Minibinder design against RsbS

The target is the RsbT antagonist protein RsbS from Thermomonosporaceae.

Target sequence: MDRVPVLELDGVLLASIQTELTDATVVALQEDLLDRAAATGADGVVIDVSAVEVIDSYLARVLTEITLAVRMLAARTVVAGMRPAVAVTLVEMGLDLPGVETARSPAHALEMLARR

Starting binder sequence: SKKTKRKQGARAFLKVARDFYEEFLKEREEAGGDADGELTDEELGDLLAFLLFAAQFFWDLIQQ

Backbone model:
């Protein structure tokens, strides 16, 4: 499967990063998130990165773009399942994901977003 | 509507972000670098600074 599926759960969108991202996959994911968030009135987006063992500059850029775009939709972004090594790498790259929340799992992220 | 304006702004932001990234890779290749290679810390920092600037620009437009 070359596309990142987007699930809808009670006003929250969930996308799980399971495969290597290509430019085409990234554009499709970003469009899906924007279209679905606007159509459903979603208050939050969960990006599940628990399958990511190593982060590179390409993924770091993509996460930043998604976070900033979702913020423009007045929705919250929760990055879920970030492994400690990935978190350290993001800090070392100088990435400050302003306005983004983190959660230990997608289930926890959904609980955080349910609280408003 | 407010949701349509926000969606259009977010889409415009992403288009600007991609256009900038593509020009960045073009300049990198013209300077003899590997366009598909890992970005240096400085290069990534420059891209992220632009993304933050562009995001703030479109955010301000959406709020008016």
């Amino acid at each position: 499967m070359d596309r990142v599926p987007v699930l809808e759960l009670d006003g929250v969108l969930l996308a799980s990063i399971q495969t290597e991202l290509t430019d085409a996959t990234v554009v499709a994911l970003q469009e899906d998130l924007l279209d679905r968030a606007a159509a459903t009135g979603a208050d939050g987006v969960v990006i599940d990165v628990s399958a990511v063992e190593v982060i590179d500059s390409y993924l770091a850029r993509v996460l930043t773009e998604i976070t900033l775009a979702v913020r423009m939709l007045a929705a919250r972004t929760v990055v879920a399942g970030m492994r400690p090594a990935v978190a350290v790498t993001l800090v070392e790259m100088g990435l400050d994901l302003p306005g983004v929340e983190t959660a230990r799992s997608p289930a926890h992220a959904l609980e955080m977003l349910a609280r408003r | 509507s407010k949701k349509t304006k926000r969606k259009q702004g977010a889409r415009a932001f992403l288009k600007v972000a991609r256009d900038f990234y593509e020009e960045f890779l073009k300049e990198r290749e013209e300077a003899g670098g590997d366009a598909d290679g890992e970005l240096t810390d400085e290069e990534l920092g420059d891209l992220l600074a632009f993304l933050l600037f562009a995001a703030q620009f479109f955010w301000d437009l959406i709020q008016q």

All structures and binding effects described here are computed predictions, not experimental measurements.

Round 1 makes the edit Y21A in the binder's first helix, where Tyr21 rests against the target's Arg61. The variant is predicted to bind much worse, and the starting sequence remains the working design. No reliable binding pose emerges. An aromatic ring offers arginine a broad surface to lie on, which alanine's methyl group probably cannot replace.

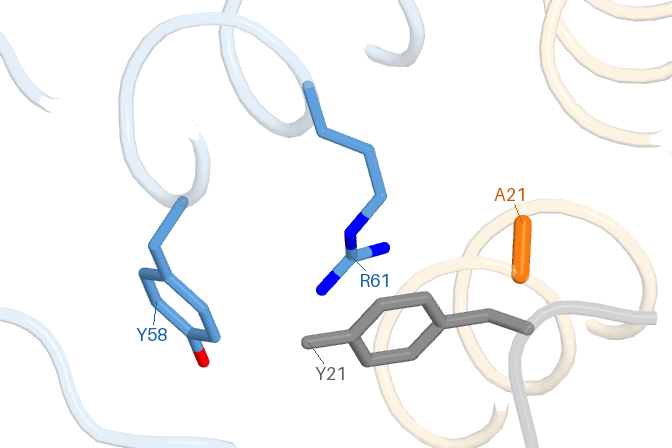
Y21A overlaid on the earlier pose, with the old side chain in gray, the new one in orange, and target residues Tyr58 and Arg61 in blue. Dashes in these pictures mark polar contacts in a single prediction; a bond that most other predictions lack is treated as absent in the text.

Round 2 tries L14R, also in the first helix. Leu14 nestles among the target's Gln30, Leu34, Glu65 and Ala69. Predicted binding is far weaker, and the edit is dropped. The complex has no well-defined arrangement, perhaps because a long, charged side chain fits poorly in this partly nonpolar pocket, even with a glutamate nearby.

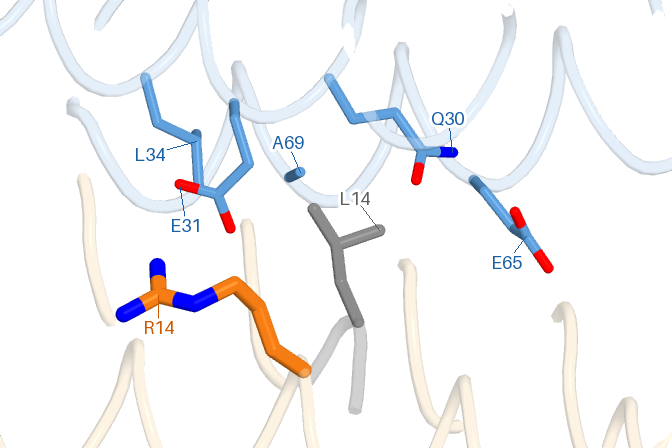
L14R overlaid on the earlier pose, with target residues Gln30, Leu34, Glu65 and Ala69.

Round 3 combines Y21A, at the contact with target Arg61, with L44I in the second helix, where Leu44 touches the target's Ser57 and Met93. The pair is predicted to diminish binding greatly and is discarded. Again the binder's placement is uncertain. Y21A alone does comparable harm, so this says little about isoleucine at position 44.

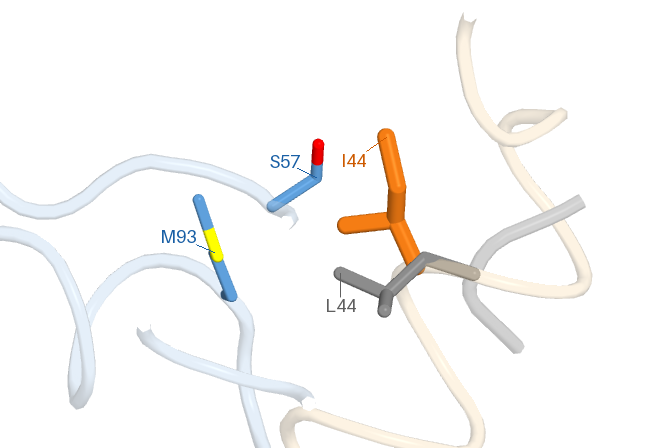
L44I with target residues Ser57 and Met93.

In round 4, I62K replaces an isoleucine near the end of the second helix that lies against the target's Met72. This is expected to be a much weaker binder, so Ile62 stays. There is no dependable pose to inspect, but a charged lysine is likely a poor partner for the nonpolar methionine.

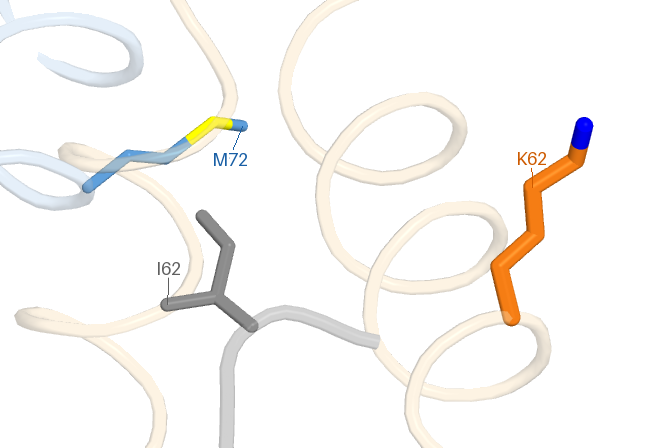
I62K overlaid on the earlier pose, with target residue Met72.

Round 5 pairs R11M with F58W. In the first helix, Arg11 forms salt bridges with the target's Glu31 and Asp35; in the second, Phe58 touches target Met72. The variant is predicted to bind worse and is set aside. Met11 lies against Glu31 and Leu34 with no salt bridge, while Trp58 still meets Met72. The lost charge pairing is a plausible cause, though the larger ring could also contribute.

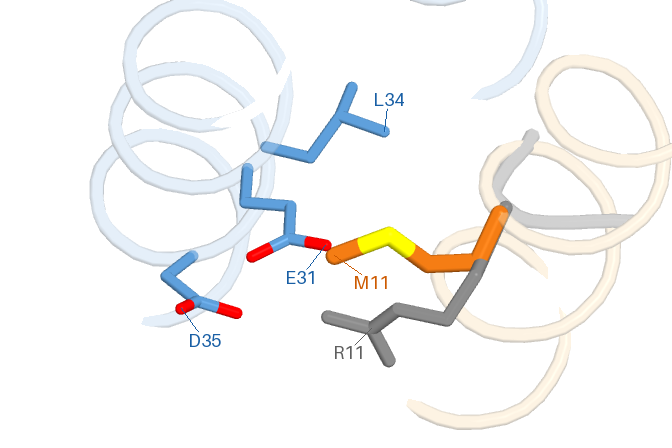
R11M with target residues Glu31, Leu34 and Asp35.

Round 6 tests F13S. From the first helix, Phe13 covers the target's Glu65, Leu68, Ala69 and Met72. Predicted binding weakens sharply, and the working design is unchanged. The variant finds no convincing position on the target, probably because a small, polar serine leaves this largely hydrophobic patch uncovered.

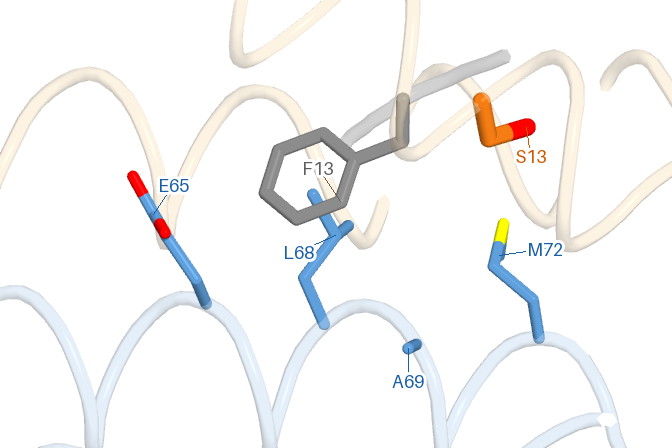
F13S with target residues Glu65, Leu68, Ala69 and Met72.

Round 7 brings together R11K, D41K and L44I. Arg11 pairs with the target's Glu31 and Asp35, Asp41 in the second helix has no lasting target contact, and Leu44 touches target Ser57 and Met93. The combination is predicted to boost binding and becomes the working design. Lys11 keeps the salt bridge to Asp35 but not Glu31, Lys41 hydrogen bonds to the backbone of target Glu92, and Ile44 adds target Leu95 to its earlier partners. Binder Lys7 stops packing against Asp35, though their salt bridge remains. The new hydrogen bond and wider nonpolar contact may both help, but no edit can be credited alone.

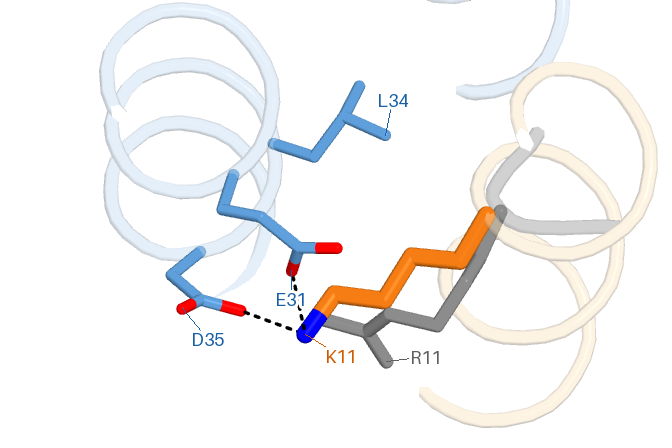
R11K with target residues Glu31, Leu34 and Asp35.

Round 8 shortens a side chain on each helix with R18A and L52A. Arg18 leans on the target's Val27, and Leu52 on its Leu68 and Pro98. The result is expected to be a weaker binder, and neither edit is kept. Both alanines lack steady contact with the target, which suggests that reach matters at one or both positions.

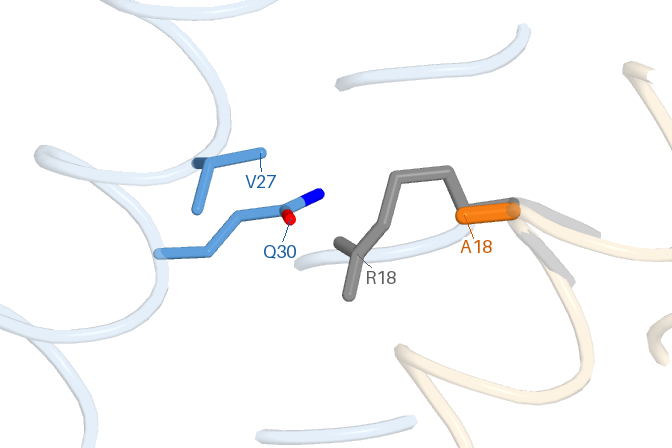
R18A with target residues Val27 and Gln30.

Round 9 applies R18V and Y21I to the binder residues that touch target Val27 and Arg61, respectively. The variant is predicted to bind far worse and is abandoned. Its pose is unresolved. Losing the tyrosine ring may be enough to explain this, although valine also has less reach than arginine, and both new residues are beta-branched and less suited to a helix than the arginine was.

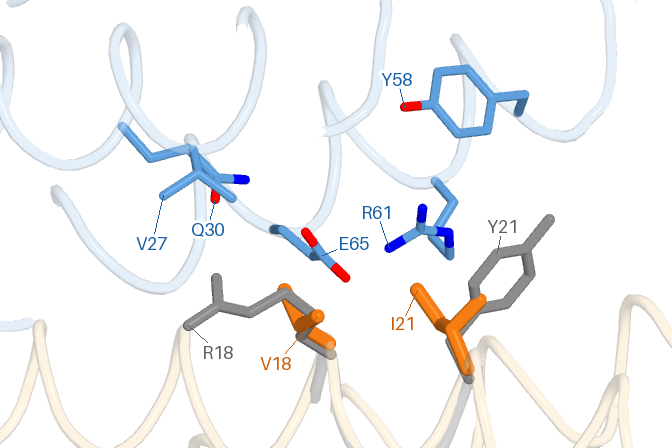
R18V and Y21I overlaid on the earlier pose, with target residues Val27, Tyr58 and Arg61.

Round 10 tries Y21W, placing a larger aromatic residue where Tyr21 meets the target's Arg61. The edit is predicted to diminish binding severely, so the tyrosine stays. No trustworthy pose results. Since both smaller and larger replacements fare poorly, the site seems to depend on tyrosine's particular shape, or possibly its hydroxyl group.

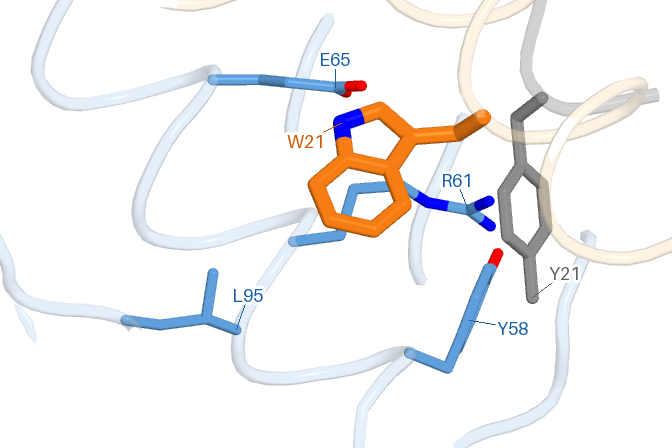
Y21W with target residues Tyr58, Arg61, Glu65 and Leu95.

Round 11 combines Y21I, L39T and L51E. Tyr21 contacts target Arg61, Leu39 in the binder's connecting loop touches target Ser57, and Leu51 in the second helix sits against target Thr64 and Glu65. Predicted binding is much weaker, and none of the edits carries forward. The model cannot place the binder with confidence. Glu51 might repel Glu65, but its effect cannot be separated from the loop edit or the missing tyrosine.

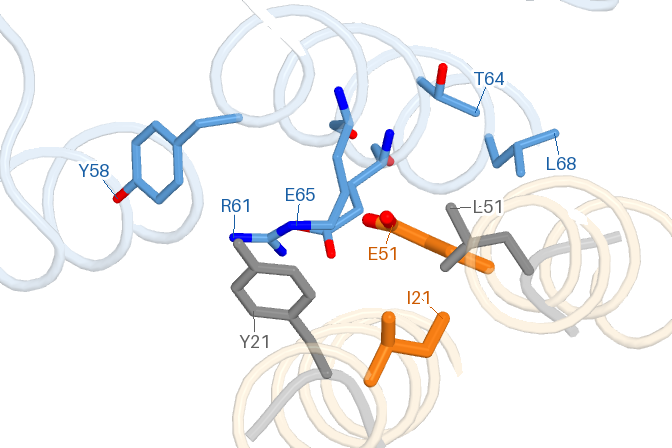
L51E and Y21I overlaid on the earlier pose, with target residues Arg61, Thr64 and Glu65.

In round 12, L14A trims the leucine that sits among the target's Gln30, Leu34, Glu65 and Ala69. The variant is expected to be a far weaker binder, and Leu14 is retained. It has no settled pose. Alanine is nonpolar and favors helices, so the likely problem is unfilled space. Taken with L14R, this points to a need for both bulk and hydrophobicity.

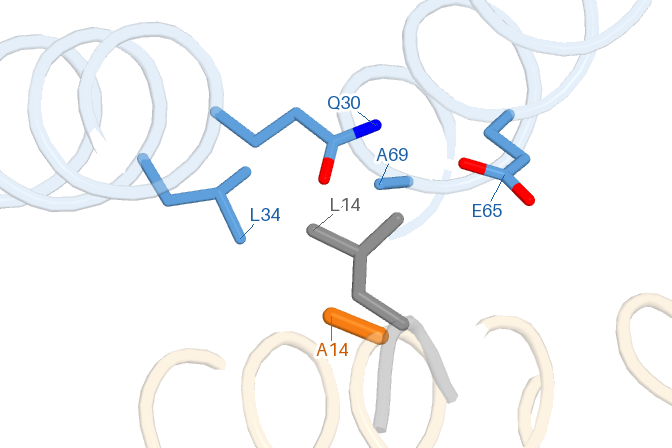
L14A overlaid on the earlier pose, with target residues Gln30, Leu34, Glu65 and Ala69.

Round 13 makes the edit K7L near the start of the first helix. Lys7 forms a salt bridge with the target's Asp35 and touches its Ala38. This variant is predicted to bind better and takes over as the working design. Leu7 gives up the salt bridge, keeps the Ala38 contact and also packs against target Leu34. Covering nonpolar surface appears to be worth more here than the charge pair, perhaps because binder Lys11 already serves Asp35.

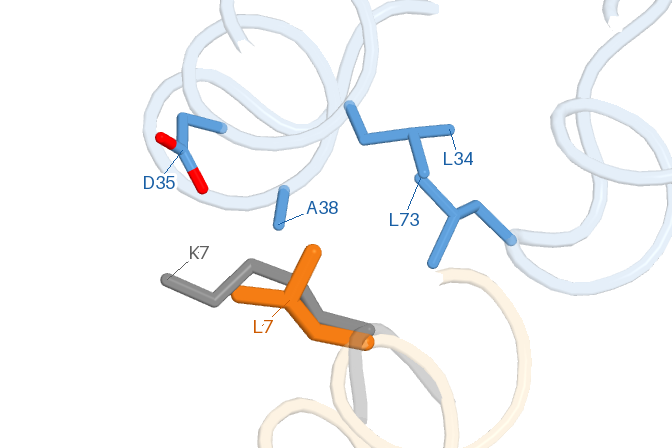
K7L with target residues Leu34, Asp35, Ala38 and Leu73.

Round 14 pairs Y21I with I62L, at the contacts with the target's Arg61 and Met72, respectively. Together they are predicted to diminish binding greatly, and both are dropped. Each new residue still touches the same partner, but binder Phe13 and Ala17 lose contact with target Glu65, and binder Lys3 with target Ala38. The first helix may be seated less well without its tyrosine, though a contribution from I62L cannot be excluded.

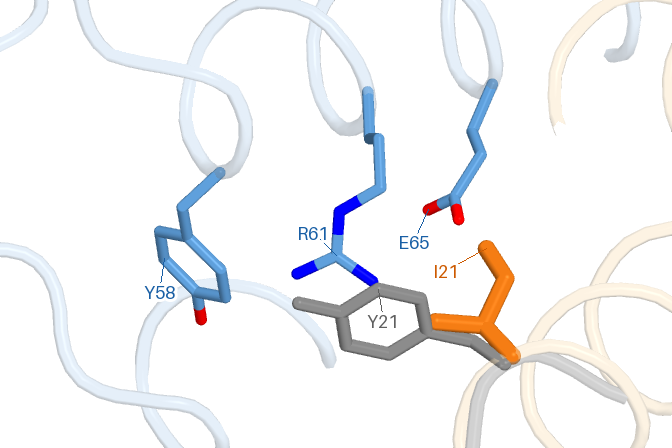
Y21I with target residues Tyr58, Arg61 and Glu65.

Round 15 tests A10P, L14E and L52R. Ala10 fits against the target's Leu34, Ala69 and Met72; Leu14 against its Gln30, Leu34, Glu65 and Ala69; and Leu52 against its Leu68 and Pro98. The variant is predicted to bind much worse and is not adopted. No clear binding mode appears, and any of the edits could be responsible. Proline disrupts helical hydrogen bonding, Glu14 would bring a negative charge near Glu65, and Arg52 would put a charge on nonpolar surface.

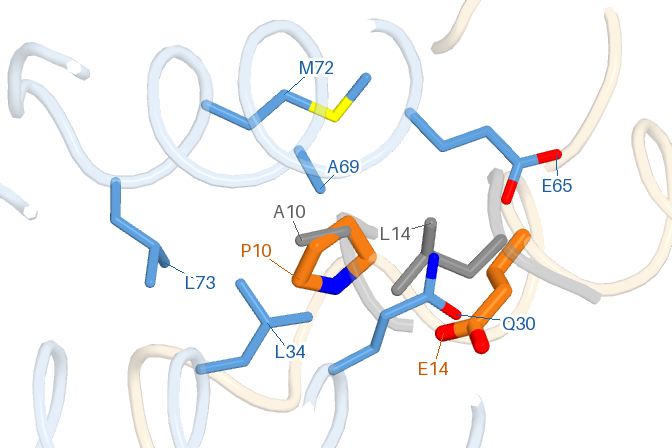
L14E and A10P overlaid on the earlier pose, with target residues Leu34, Glu65, Ala69 and Met72.

Round 16 makes F53S and W59Q in the second helix. Phe53 has no persistent target contact, while Trp59 lies against the target's Met72. Predicted binding is stronger, and both edits enter the working design. Ser53 likewise stays clear of the target, and Gln59 only grazes target Arg71 and Met72. These contacts do not explain the gain. Removing large aromatic groups might benefit the binder's own structure, but neither edit is tested alone.

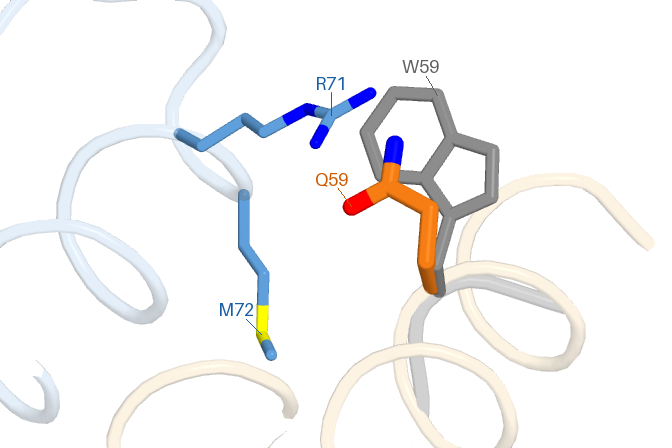
W59Q with target residues Arg71 and Met72.

Round 17 tries L48P within the second helix, where Leu48 touches the target's Leu95. This is expected to be a much weaker binder, so the leucine remains. Pro48 still reaches Leu95, and binder Leu47 gains a contact with target Arg61. The penalty therefore probably comes from proline distorting the helix, which a retained contact cannot make up for.

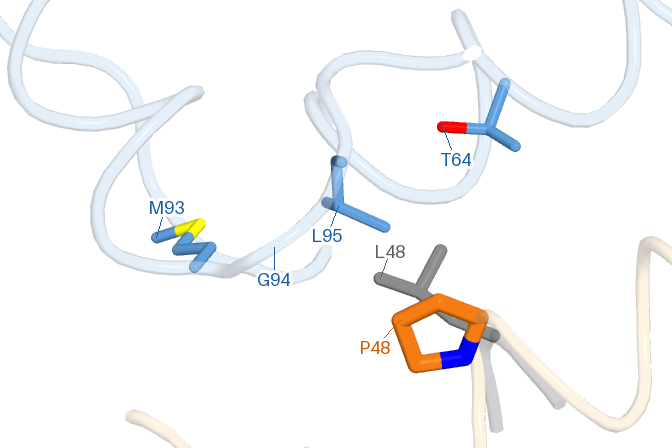
L48P with target residues Thr64, Met93 and Leu95.

Round 18 combines F20A and Y21A in the first helix. Phe20 has no steady contact with the target, and Tyr21 rests on target Arg61. The pair is predicted to bind worse and is left out. Ala20 remains off the interface, while Ala21 still touches Arg61, presumably over less area than the ring did. The penalty is milder than for Y21A in round 1, but the working design has changed since then, so this does not show that F20A helps.

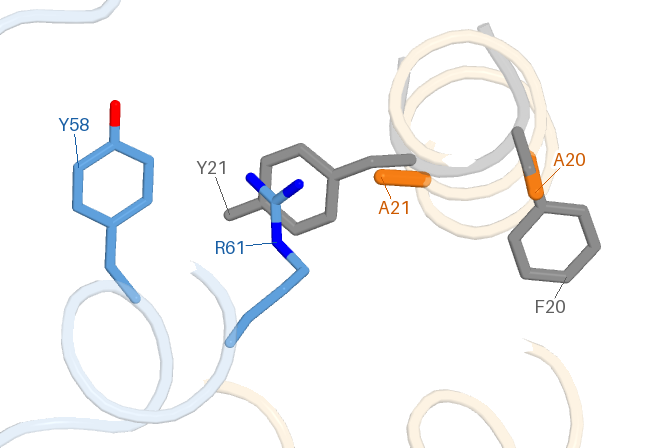
Y21A and F20A with target residues Tyr58 and Arg61.

The best design overall is the one from round 16, carrying K7L, R11K, D41K, L44I, F53S and W59Q. It is predicted to bind far better than the starting sequence, and its interface is modelled with confidence.

Final binder sequence: SKKTKRLQGAKAFLKVARDFYEEFLKEREEAGGDADGELTKEEIGDLLAFLLSAAQFFQDLIQQ

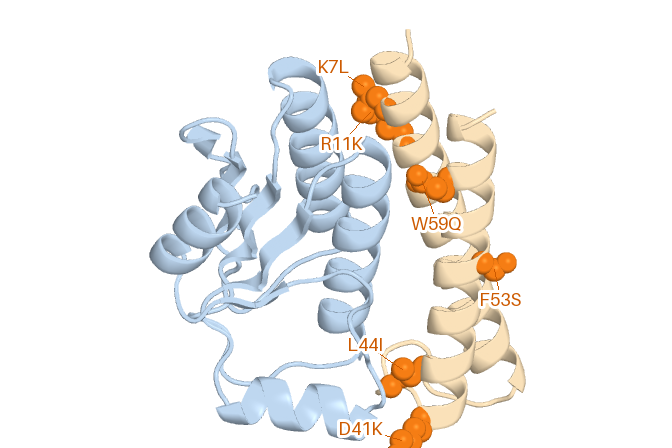
The whole final complex, with the target in pale blue, the binder in pale orange, and side chains that differ from the start as orange spheres.

Against RsbS, the predictions favor a binder whose helices cover the nonpolar surface around target Leu34, Leu68, Ala69 and Met72. On the binder's first helix, the clearest preferences are for a large hydrophobic residue at Phe13, a pocket-filling aliphatic one at Leu14, and tyrosine at position 21 against target Arg61. Leucine is favored over lysine at position 7, beside target Leu34 and Ala38. A positive charge at position 11 appears to suit target Asp35, although that evidence comes from combined edits.

On the second helix, the favored design has Ile44 and Leu48 against target Leu95, Leu51 against Thr64 and Glu65, Leu52 against Leu68 and Pro98, and Phe58 and Ile62 against Met72. Its Lys41 adds a hydrogen bond to the target backbone at Glu92, and polar residues are tolerated at binder positions 53 and 59. The predictions argue against shrinking Phe13 or Leu14, replacing Tyr21 even with tryptophan, putting charge at nonpolar contacts such as positions 14 and 62, and introducing proline within the helices.